Interviewer: The target is a CARD domain-containing protein from Clupeocephala: SSVVPGQRQSDKGHFVDRNRKELIDRVSNVVPILDHLLQEKVLKDEQYDDAMAERTAQTKMRFLFSGPLKSAGVRGKDVLLSALKEYEPYLIEDLEEKEG

The starting antibody Fv, numbered sequentially along each chain, is: VH: QVQLVQSGAEVKKPGASVKVSCKASGYTFTDYQLHWVRQAPGQGLEWMGNILPHSGYANYAEKFKNRVTMTRDTSISTAYMELSRLRSDDTAVYYCAREDEGTGLDYWGQGTLVTVSS VL: DIVMTQSPLSLPVTPGEPASISCRSSQNLSRGKSNRNIEWYLQKPGQSPQLLIYKVSNRASGVPDRFSGSGSGTDFTLKISRVEAEDVGVYYCFQGLYNPKTFGQGTKVEIK

The two are predicted to dock like this:
Amino acid sequence: SSVVPGQRQSDKGHFVDRNRKELIDRVSNVVPILDHLLQEKVLKDEQYDDAMAERTAQTKMRFLFSGPLKSAGVRGKDVLLSALKEYEPYLIEDLEEKEG
Amino acid sequence: QVQLVQSGAEVKKPGASVKVSCKASGYTFTDYQLHWVRQAPGQGLEWMGNILPHSGYANYAEKFKNRVTMTRDTSISTAYMELSRLRSDDTAVYYCAREDEGTGLDYWGQGTLVTVSS
Amino acid sequence: DIVMTQSPLSLPVTPGEPASISCRSSQNLSRGKSNRNIEWYLQKPGQSPQLLIYKVSNRASGVPDRFSGSGSGTDFTLKISRVEAEDVGVYYCFQGLYNPKTFGQGTKVEIK
Repeated sequence: SSVVPGQRQSDKGHFVDRNRKELIDRVSNVVPILDHLLQEKVLKDEQYDDAMAERTAQTKMRFLFSGPLKSAGVRGKDVLLSALKEYEPYLIEDLEEKEG
Repeated sequence: QVQLVQSGAEVKKPGASVKVSCKASGYTFTDYQLHWVRQAPGQGLEWMGNILPHSGYANYAEKFKNRVTMTRDTSISTAYMELSRLRSDDTAVYYCAREDEGTGLDYWGQGTLVTVSS
Repeated sequence: DIVMTQSPLSLPVTPGEPASISCRSSQNLSRGKSNRNIEWYLQKPGQSPQLLIYKVSNRASGVPDRFSGSGSGTDFTLKISRVEAEDVGVYYCFQGLYNPKTFGQGTKVEIK
């Protein structure tokens, strides 16, 4: 039987959900990520403005996970991961290594 | 009134380490990222890295990644940059600077001269 | 690494005359709604750098309106409409969009 690699036991599905805490705590380059999410229509203008109004990188990321990403579906989370790979490549490499 | 006050000048020999401190006041320390930027005598500005004080996570320019460590102590609102295996071309003024999300590096420390001489 | 190339590197001026400093990036920096791609800093003699312009064209607090920034893509400009003696120093452009964050080489503005 064939095995499909990349699925982790006990994860919450998507890579970004499995690494929620690390992403909230470690992403520093949040503004270009938010720009990307708006451009790809993962965020509506109101959601973008609300995220940008958060004072810190940490609270901006927390806003994403607590609201818009819950309703974004797999496509929206894939777009987030793509932006993370562009603007936070070493963080994403580190997180992928730790998951094995 | 926002201030970043850095530790005093240091003279080091090649191969040693130096740890520069940056004490913040006048704002909520954990709400702003801090960056380290250096300037060799007569030269331009060079970004070394930044730290997120709330988590302690730091990003380093690749050039310094194996020799620099950036840390902080939130209980005294102080950030630190330690550079190891010093060389003569590490002689520079080292600045800390606060990043305001959306406006850039709005407040800078006074600079710390580190002189590396054999 | 994104290379930020400034021109000229030395700019002697007569007070009251305009000055213009060019900054070219090695790749396109015009990204997204935030426009968070180019900042300009001034380092006066013996001082720490100070923020002049953020988001290409916005003046930082307390910066006189004789300073203006413009540009897009790879080409950005800082202009001083009428240079004053207090404007002497080294001007740096800066990109904070991609890591490592990088400065231009600096443009030394001085009175001739």

Designer: Every structure and binding outcome here is predicted, not measured.

Interviewer: In the first round, is heavy E101L with light N37Y neutral for binding?

Designer: No, it's predicted to be beneficial. Heavy Glu101 only grazes the target, whereas leucine settles against target Thr56, Ala57 and Lys60, probably suiting their nonpolar portions. Light Asn37 has no steady partner, but the longer tyrosine reaches target Val31 and Pro32 and hydrogen-bonds to Asp35. Both substitutions enter the template, our best design so far.

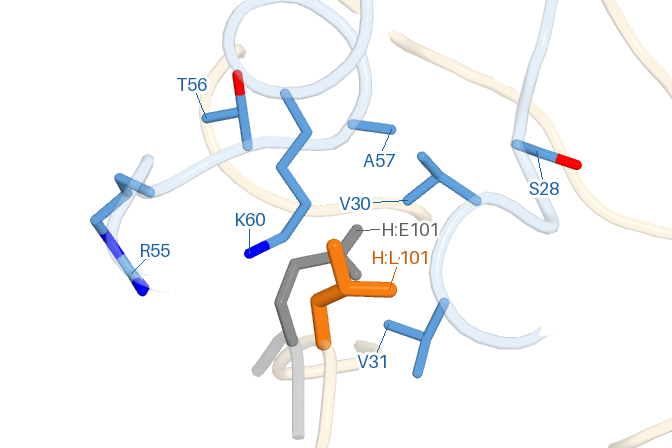
Heavy E101L, old side chain gray and new orange, with target Thr56, Ala57 and Lys60 in blue. These views use one predicted model apiece and draw its polar contacts as dashes; a bond that most other predictions lack is treated as absent in the text.

Interviewer: Are light S34H and N99Y likely to harm binding?

Designer: No, the prediction is a benefit, and both join the template. Light Tyr99 hydrogen-bonds to target Ser28 and rests against Asn29, where asparagine merely brushed Tyr87. Light His34 trades serine's hydrogen bond to target Asp35 for packing.

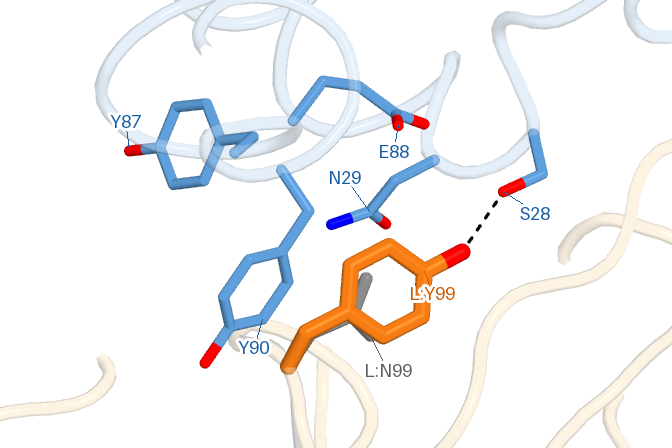
Light N99Y with target Ser28, Asn29 and Tyr87.

Interviewer: Would swapping the template for the heavy Y32K, light L97I variant improve our hit?

Designer: No, it's a predicted setback. Heavy Lys32 loses tyrosine's hydrogen bond and packing with target Arg55. Light Ile97 keeps the backbone bond to target Asn29 but leaves Pro32 and Tyr87, perhaps because it branches closer to the backbone.

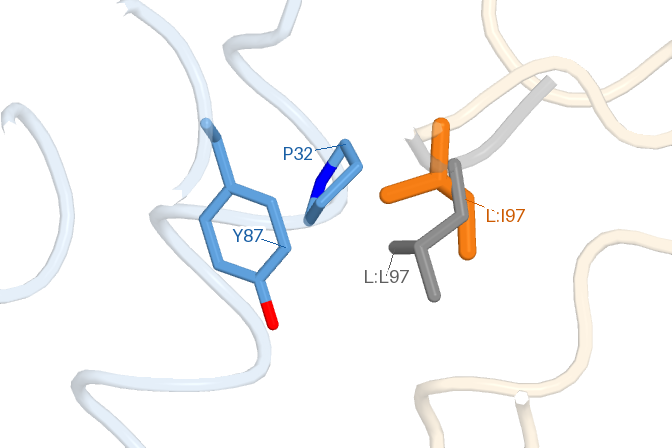
Light L97I with target Pro32 and Tyr87.

Interviewer: Are heavy Y32W and S55L with light Y37R neutral?

Designer: No, they're computed to be severely detrimental. The replaced residues hydrogen-bond to target Arg55, Asp25 and Asp35 respectively. The variant cannot be placed reliably, so its contacts offer no explanation.

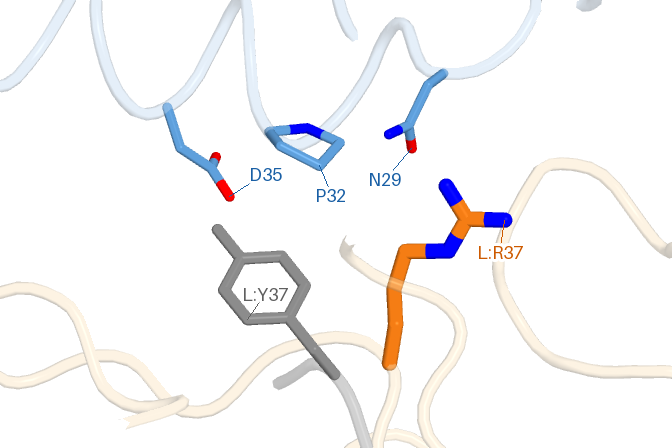
Light Y37R, laid onto the template's pose, with target Pro32 and Asp35.

Interviewer: Is heavy L101F with light Y37N likely to hurt?

Designer: Yes, the predicted harm is large. The antibody shifts, and neither new residue holds a steady contact. Leucine's packing around target Ala57 and tyrosine's bond to Asp35 both vanish. Phenylalanine may be too bulky, or asparagine too short.

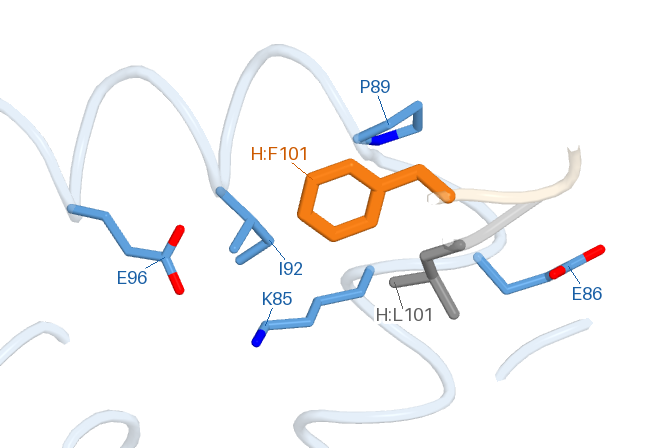
Heavy L101F, with the old binder laid onto the new pose, and target Lys85, Glu86 and Pro89.

Interviewer: Would heavy H54D with light H34A and Y99N improve on the template?

Designer: No, the models show a setback. Heavy Asp54 loses histidine's bond to the target's Asp25 backbone, and light Asn99 gives up target Ser28 and Asn29. Light Ala34 still meets target Asp35, so the other two look likelier causes.

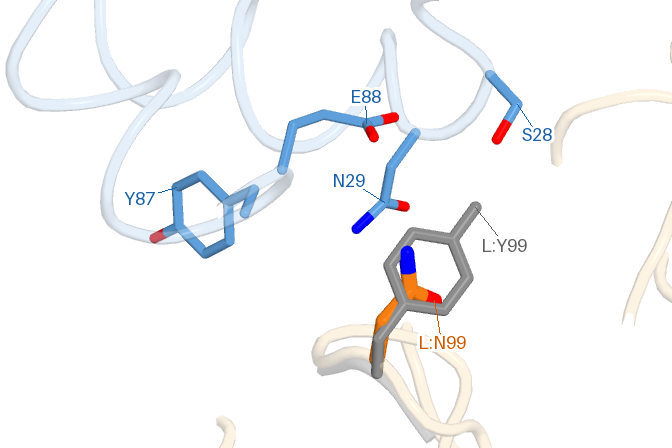
Light Y99N with target Ser28 and Asn29.

Interviewer: Is heavy G102L with light G96R and K101R a neutral change?

Designer: No, it's predicted to help, and all three enter the template. Light Arg101 hydrogen-bonds to target Asn29, which lysine only skimmed. Heavy Leu102 and light Arg96 make just glancing contacts, though replacing glycines might stiffen their loops. Elsewhere, light Arg31 gains a salt bridge to target Glu86.

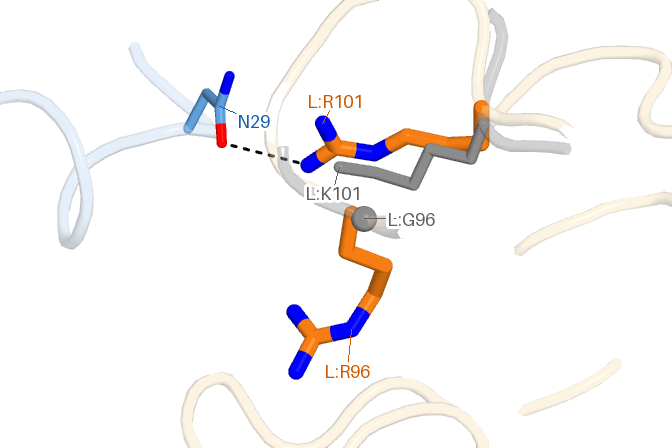
Light G96R and K101R with target Asn29.

Interviewer: Is heavy L52F with light P100E likely to be harmful?

Designer: Yes, very harmful in the prediction. Heavy Phe52 extends leucine's contacts with target Arg26 and Ser28 to Asp25 and Val27, while light Glu100 finds no partner. Neighbouring residues lose contacts with target Ser28, Tyr90 and Leu91, so the added bulk or missing proline may displace them.

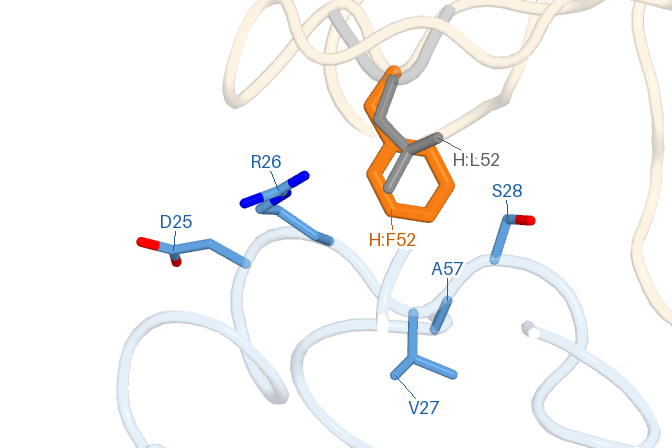
Heavy L52F with target Asp25 through Ser28.

Interviewer: Would adopting heavy D31S and Y57R improve our hit?

Designer: No, a major setback is predicted. In the template, heavy Asp31 forms a salt bridge with target Arg55, and heavy Tyr57 lies against target Arg26 and Leu91. Losing that bridge or bringing two arginines together could hurt, but the variant's placement is too uncertain to tell.

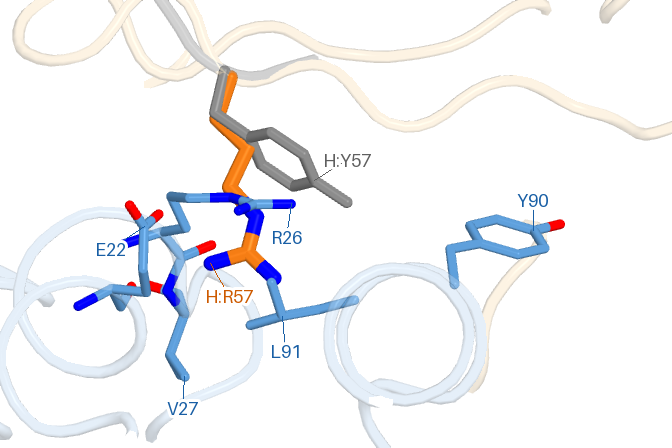
Heavy Y57R, laid onto the template's pose, with target Arg26 and Leu91.

Interviewer: Are heavy Y57F and L101R with light L97V neutral for binding?

Designer: No, they're modelled as strongly detrimental. Heavy Arg101 bonds to the target's Arg55 backbone but sacrifices leucine's packing and puts positive charge beside target Lys60, a likely repulsion. Light Val97 loses target Pro32 and Tyr87, as isoleucine does. Heavy Phe57 preserves tyrosine's packing.

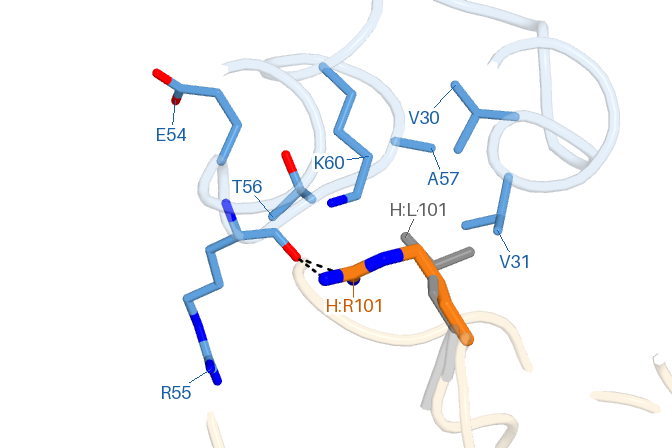
Heavy L101R with target Arg55 and Lys60.

Interviewer: Is heavy Q33T with light Y98M likely to harm binding?

Designer: No, it's expected to be neutral, so the template stays. Heavy Thr33 loses glutamine's bond to the target's Ser28 backbone. Light Met98 drops the bond to target Glu86 but still lies against it and Tyr87. New contacts elsewhere may compensate.

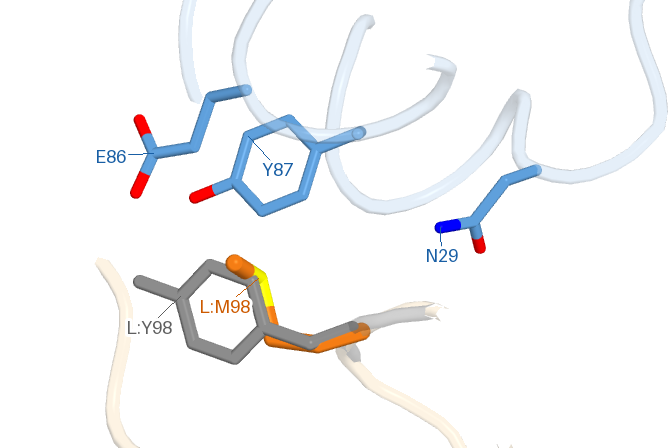
Light Y98M with target Glu86 and Tyr87.

Interviewer: Would switching to heavy Y57D with light Y98F be an improvement?

Designer: No, it's a computed setback. Heavy Asp57 gains a salt bridge to target Arg26 but loses Leu91. Light Phe98 keeps the same packing that methionine does, which suggests the missing ring at heavy 57 is the cost.

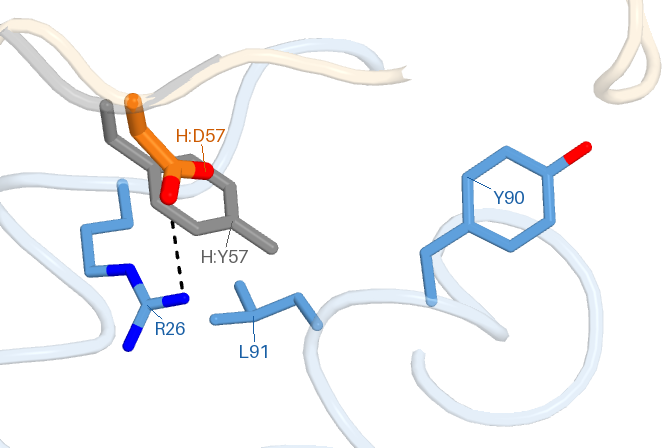
Heavy Y57D with target Arg26 and Leu91.

Interviewer: Are heavy Y32A and Y57W neutral?

Designer: Yes, neutral by prediction, and the template is unchanged. Heavy Ala32 gives up target Arg55, while heavy Trp57 spreads beyond target Arg26 and Leu91 to Tyr90 and Asp94. The effects may cancel, or both may be small.

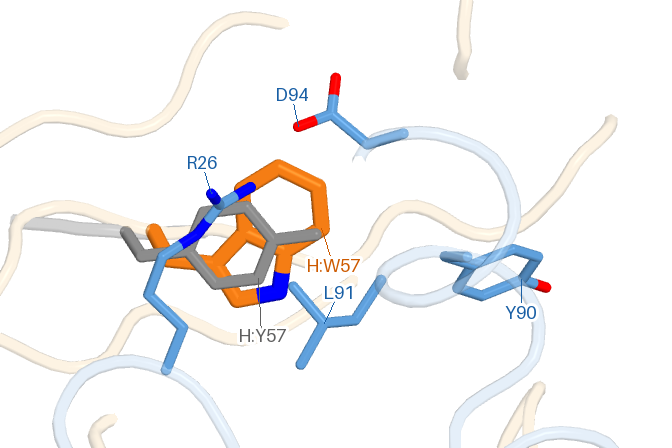
Heavy Y57W with target Arg26, Tyr90, Leu91 and Asp94.

Interviewer: Is heavy D31F with light G32D and R101K likely to hurt?

Designer: Yes, the predicted loss is large. No dependable binding arrangement emerges, leaving the cause open. Phenylalanine cannot replace heavy Asp31's salt bridge to target Arg55, but the light substitutions near target Gln39 and Asn29 could also matter.

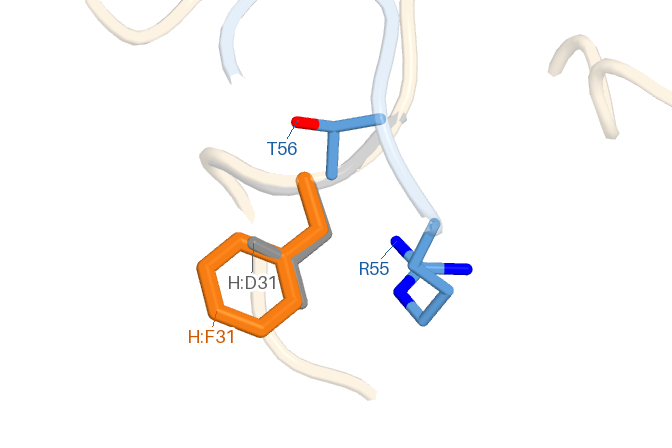
Heavy D31F, laid onto the template's pose, with target Arg55 and Thr56.

Interviewer: Would heavy Y32F with light Y98V improve our hit?

Designer: No, it's modelled as a lateral change. Heavy Phe32 lets go of target Arg55, and light Val98 keeps target Tyr87 but not Glu86. Neither tyrosine seems essential, which points to light L97I in the third round's setback.

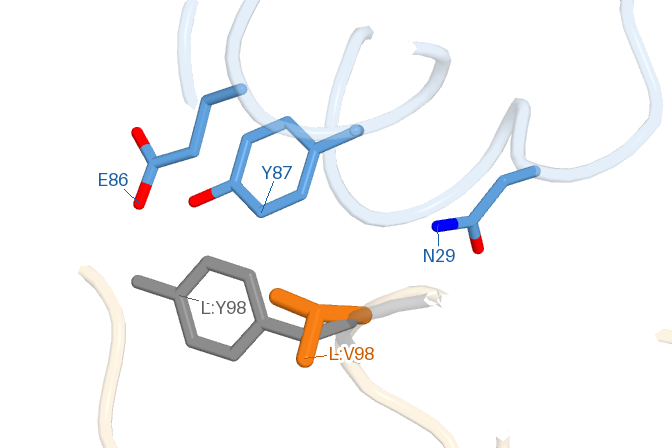
Light Y98V with target Glu86 and Tyr87.

Interviewer: Is heavy Q33E with light R101K neutral?

Designer: No, it's predicted to be detrimental. Both positions still hydrogen-bond to their target partners, Ser28 and Asn29, although glutamate loses glutamine's bond to the backbone. Heavy Asn59 also loses target Ser28, and light Tyr99 loses target Asn29, suggesting a disturbed network.

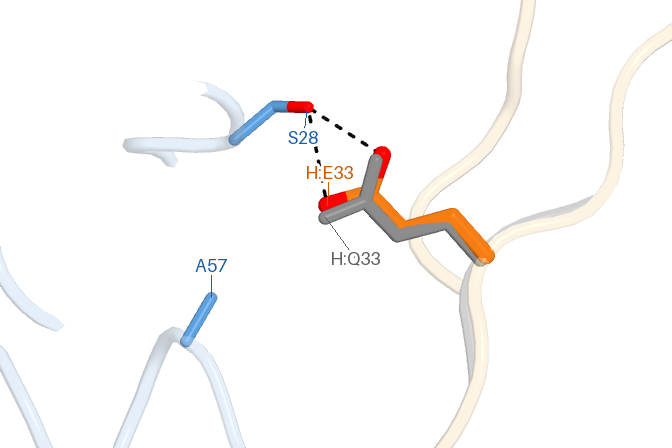
Heavy Q33E with target Ser28 and Ala57.

Interviewer: Which design comes out best?

Designer: The template carrying heavy E101L and G102L with light S34H, N37Y, G96R, N99Y and K101R. It is predicted to bind far better than the start, with a confidently modelled interface: VH: QVQLVQSGAEVKKPGASVKVSCKASGYTFTDYQLHWVRQAPGQGLEWMGNILPHSGYANYAEKFKNRVTMTRDTSISTAYMELSRLRSDDTAVYYCAREDLLTGLDYWGQGTLVTVSS VL: DIVMTQSPLSLPVTPGEPASISCRSSQNLSRGKHNRYIEWYLQKPGQSPQLLIYKVSNRASGVPDRFSGSGSGTDFTLKISRVEAEDVGVYYCFQRLYYPRTFGQGTKVEIK

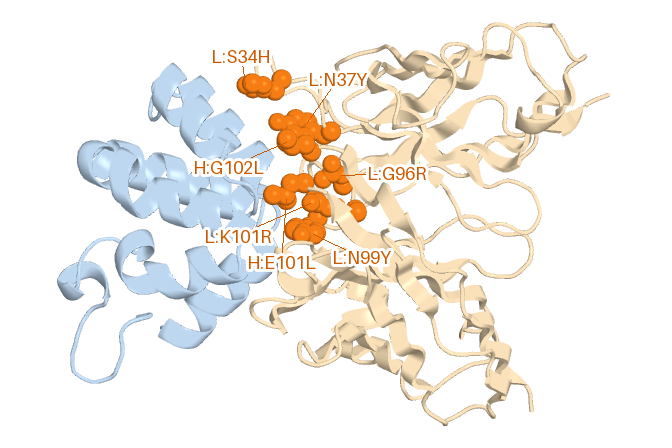
The final complex, target pale blue and binder pale orange, with side chains that differ from the start as orange spheres.

Interviewer: What does this target want from a binder?

Designer: The predictions favor leucine at heavy 101 against target Thr56, Ala57 and Lys60, and leucine at light 97 against target Pro32 and Tyr87. They favor long hydrogen-bonding side chains in the light chain: Tyr37, Tyr99 and Arg101, reaching target Asp35, Ser28 and Asn29 respectively. Heavy 31 appears best kept acidic for target Arg55, and heavy 57 aromatic for target Arg26 and Leu91. Heavy 32 and light 98 look more forgiving.

They disfavor charge or an aromatic ring at heavy 101, acids at heavy 33 and 57, isoleucine or valine at light 97, and enlarging heavy Leu52 while replacing light Pro100. Every round combines substitutions, so each single-position preference remains an inference.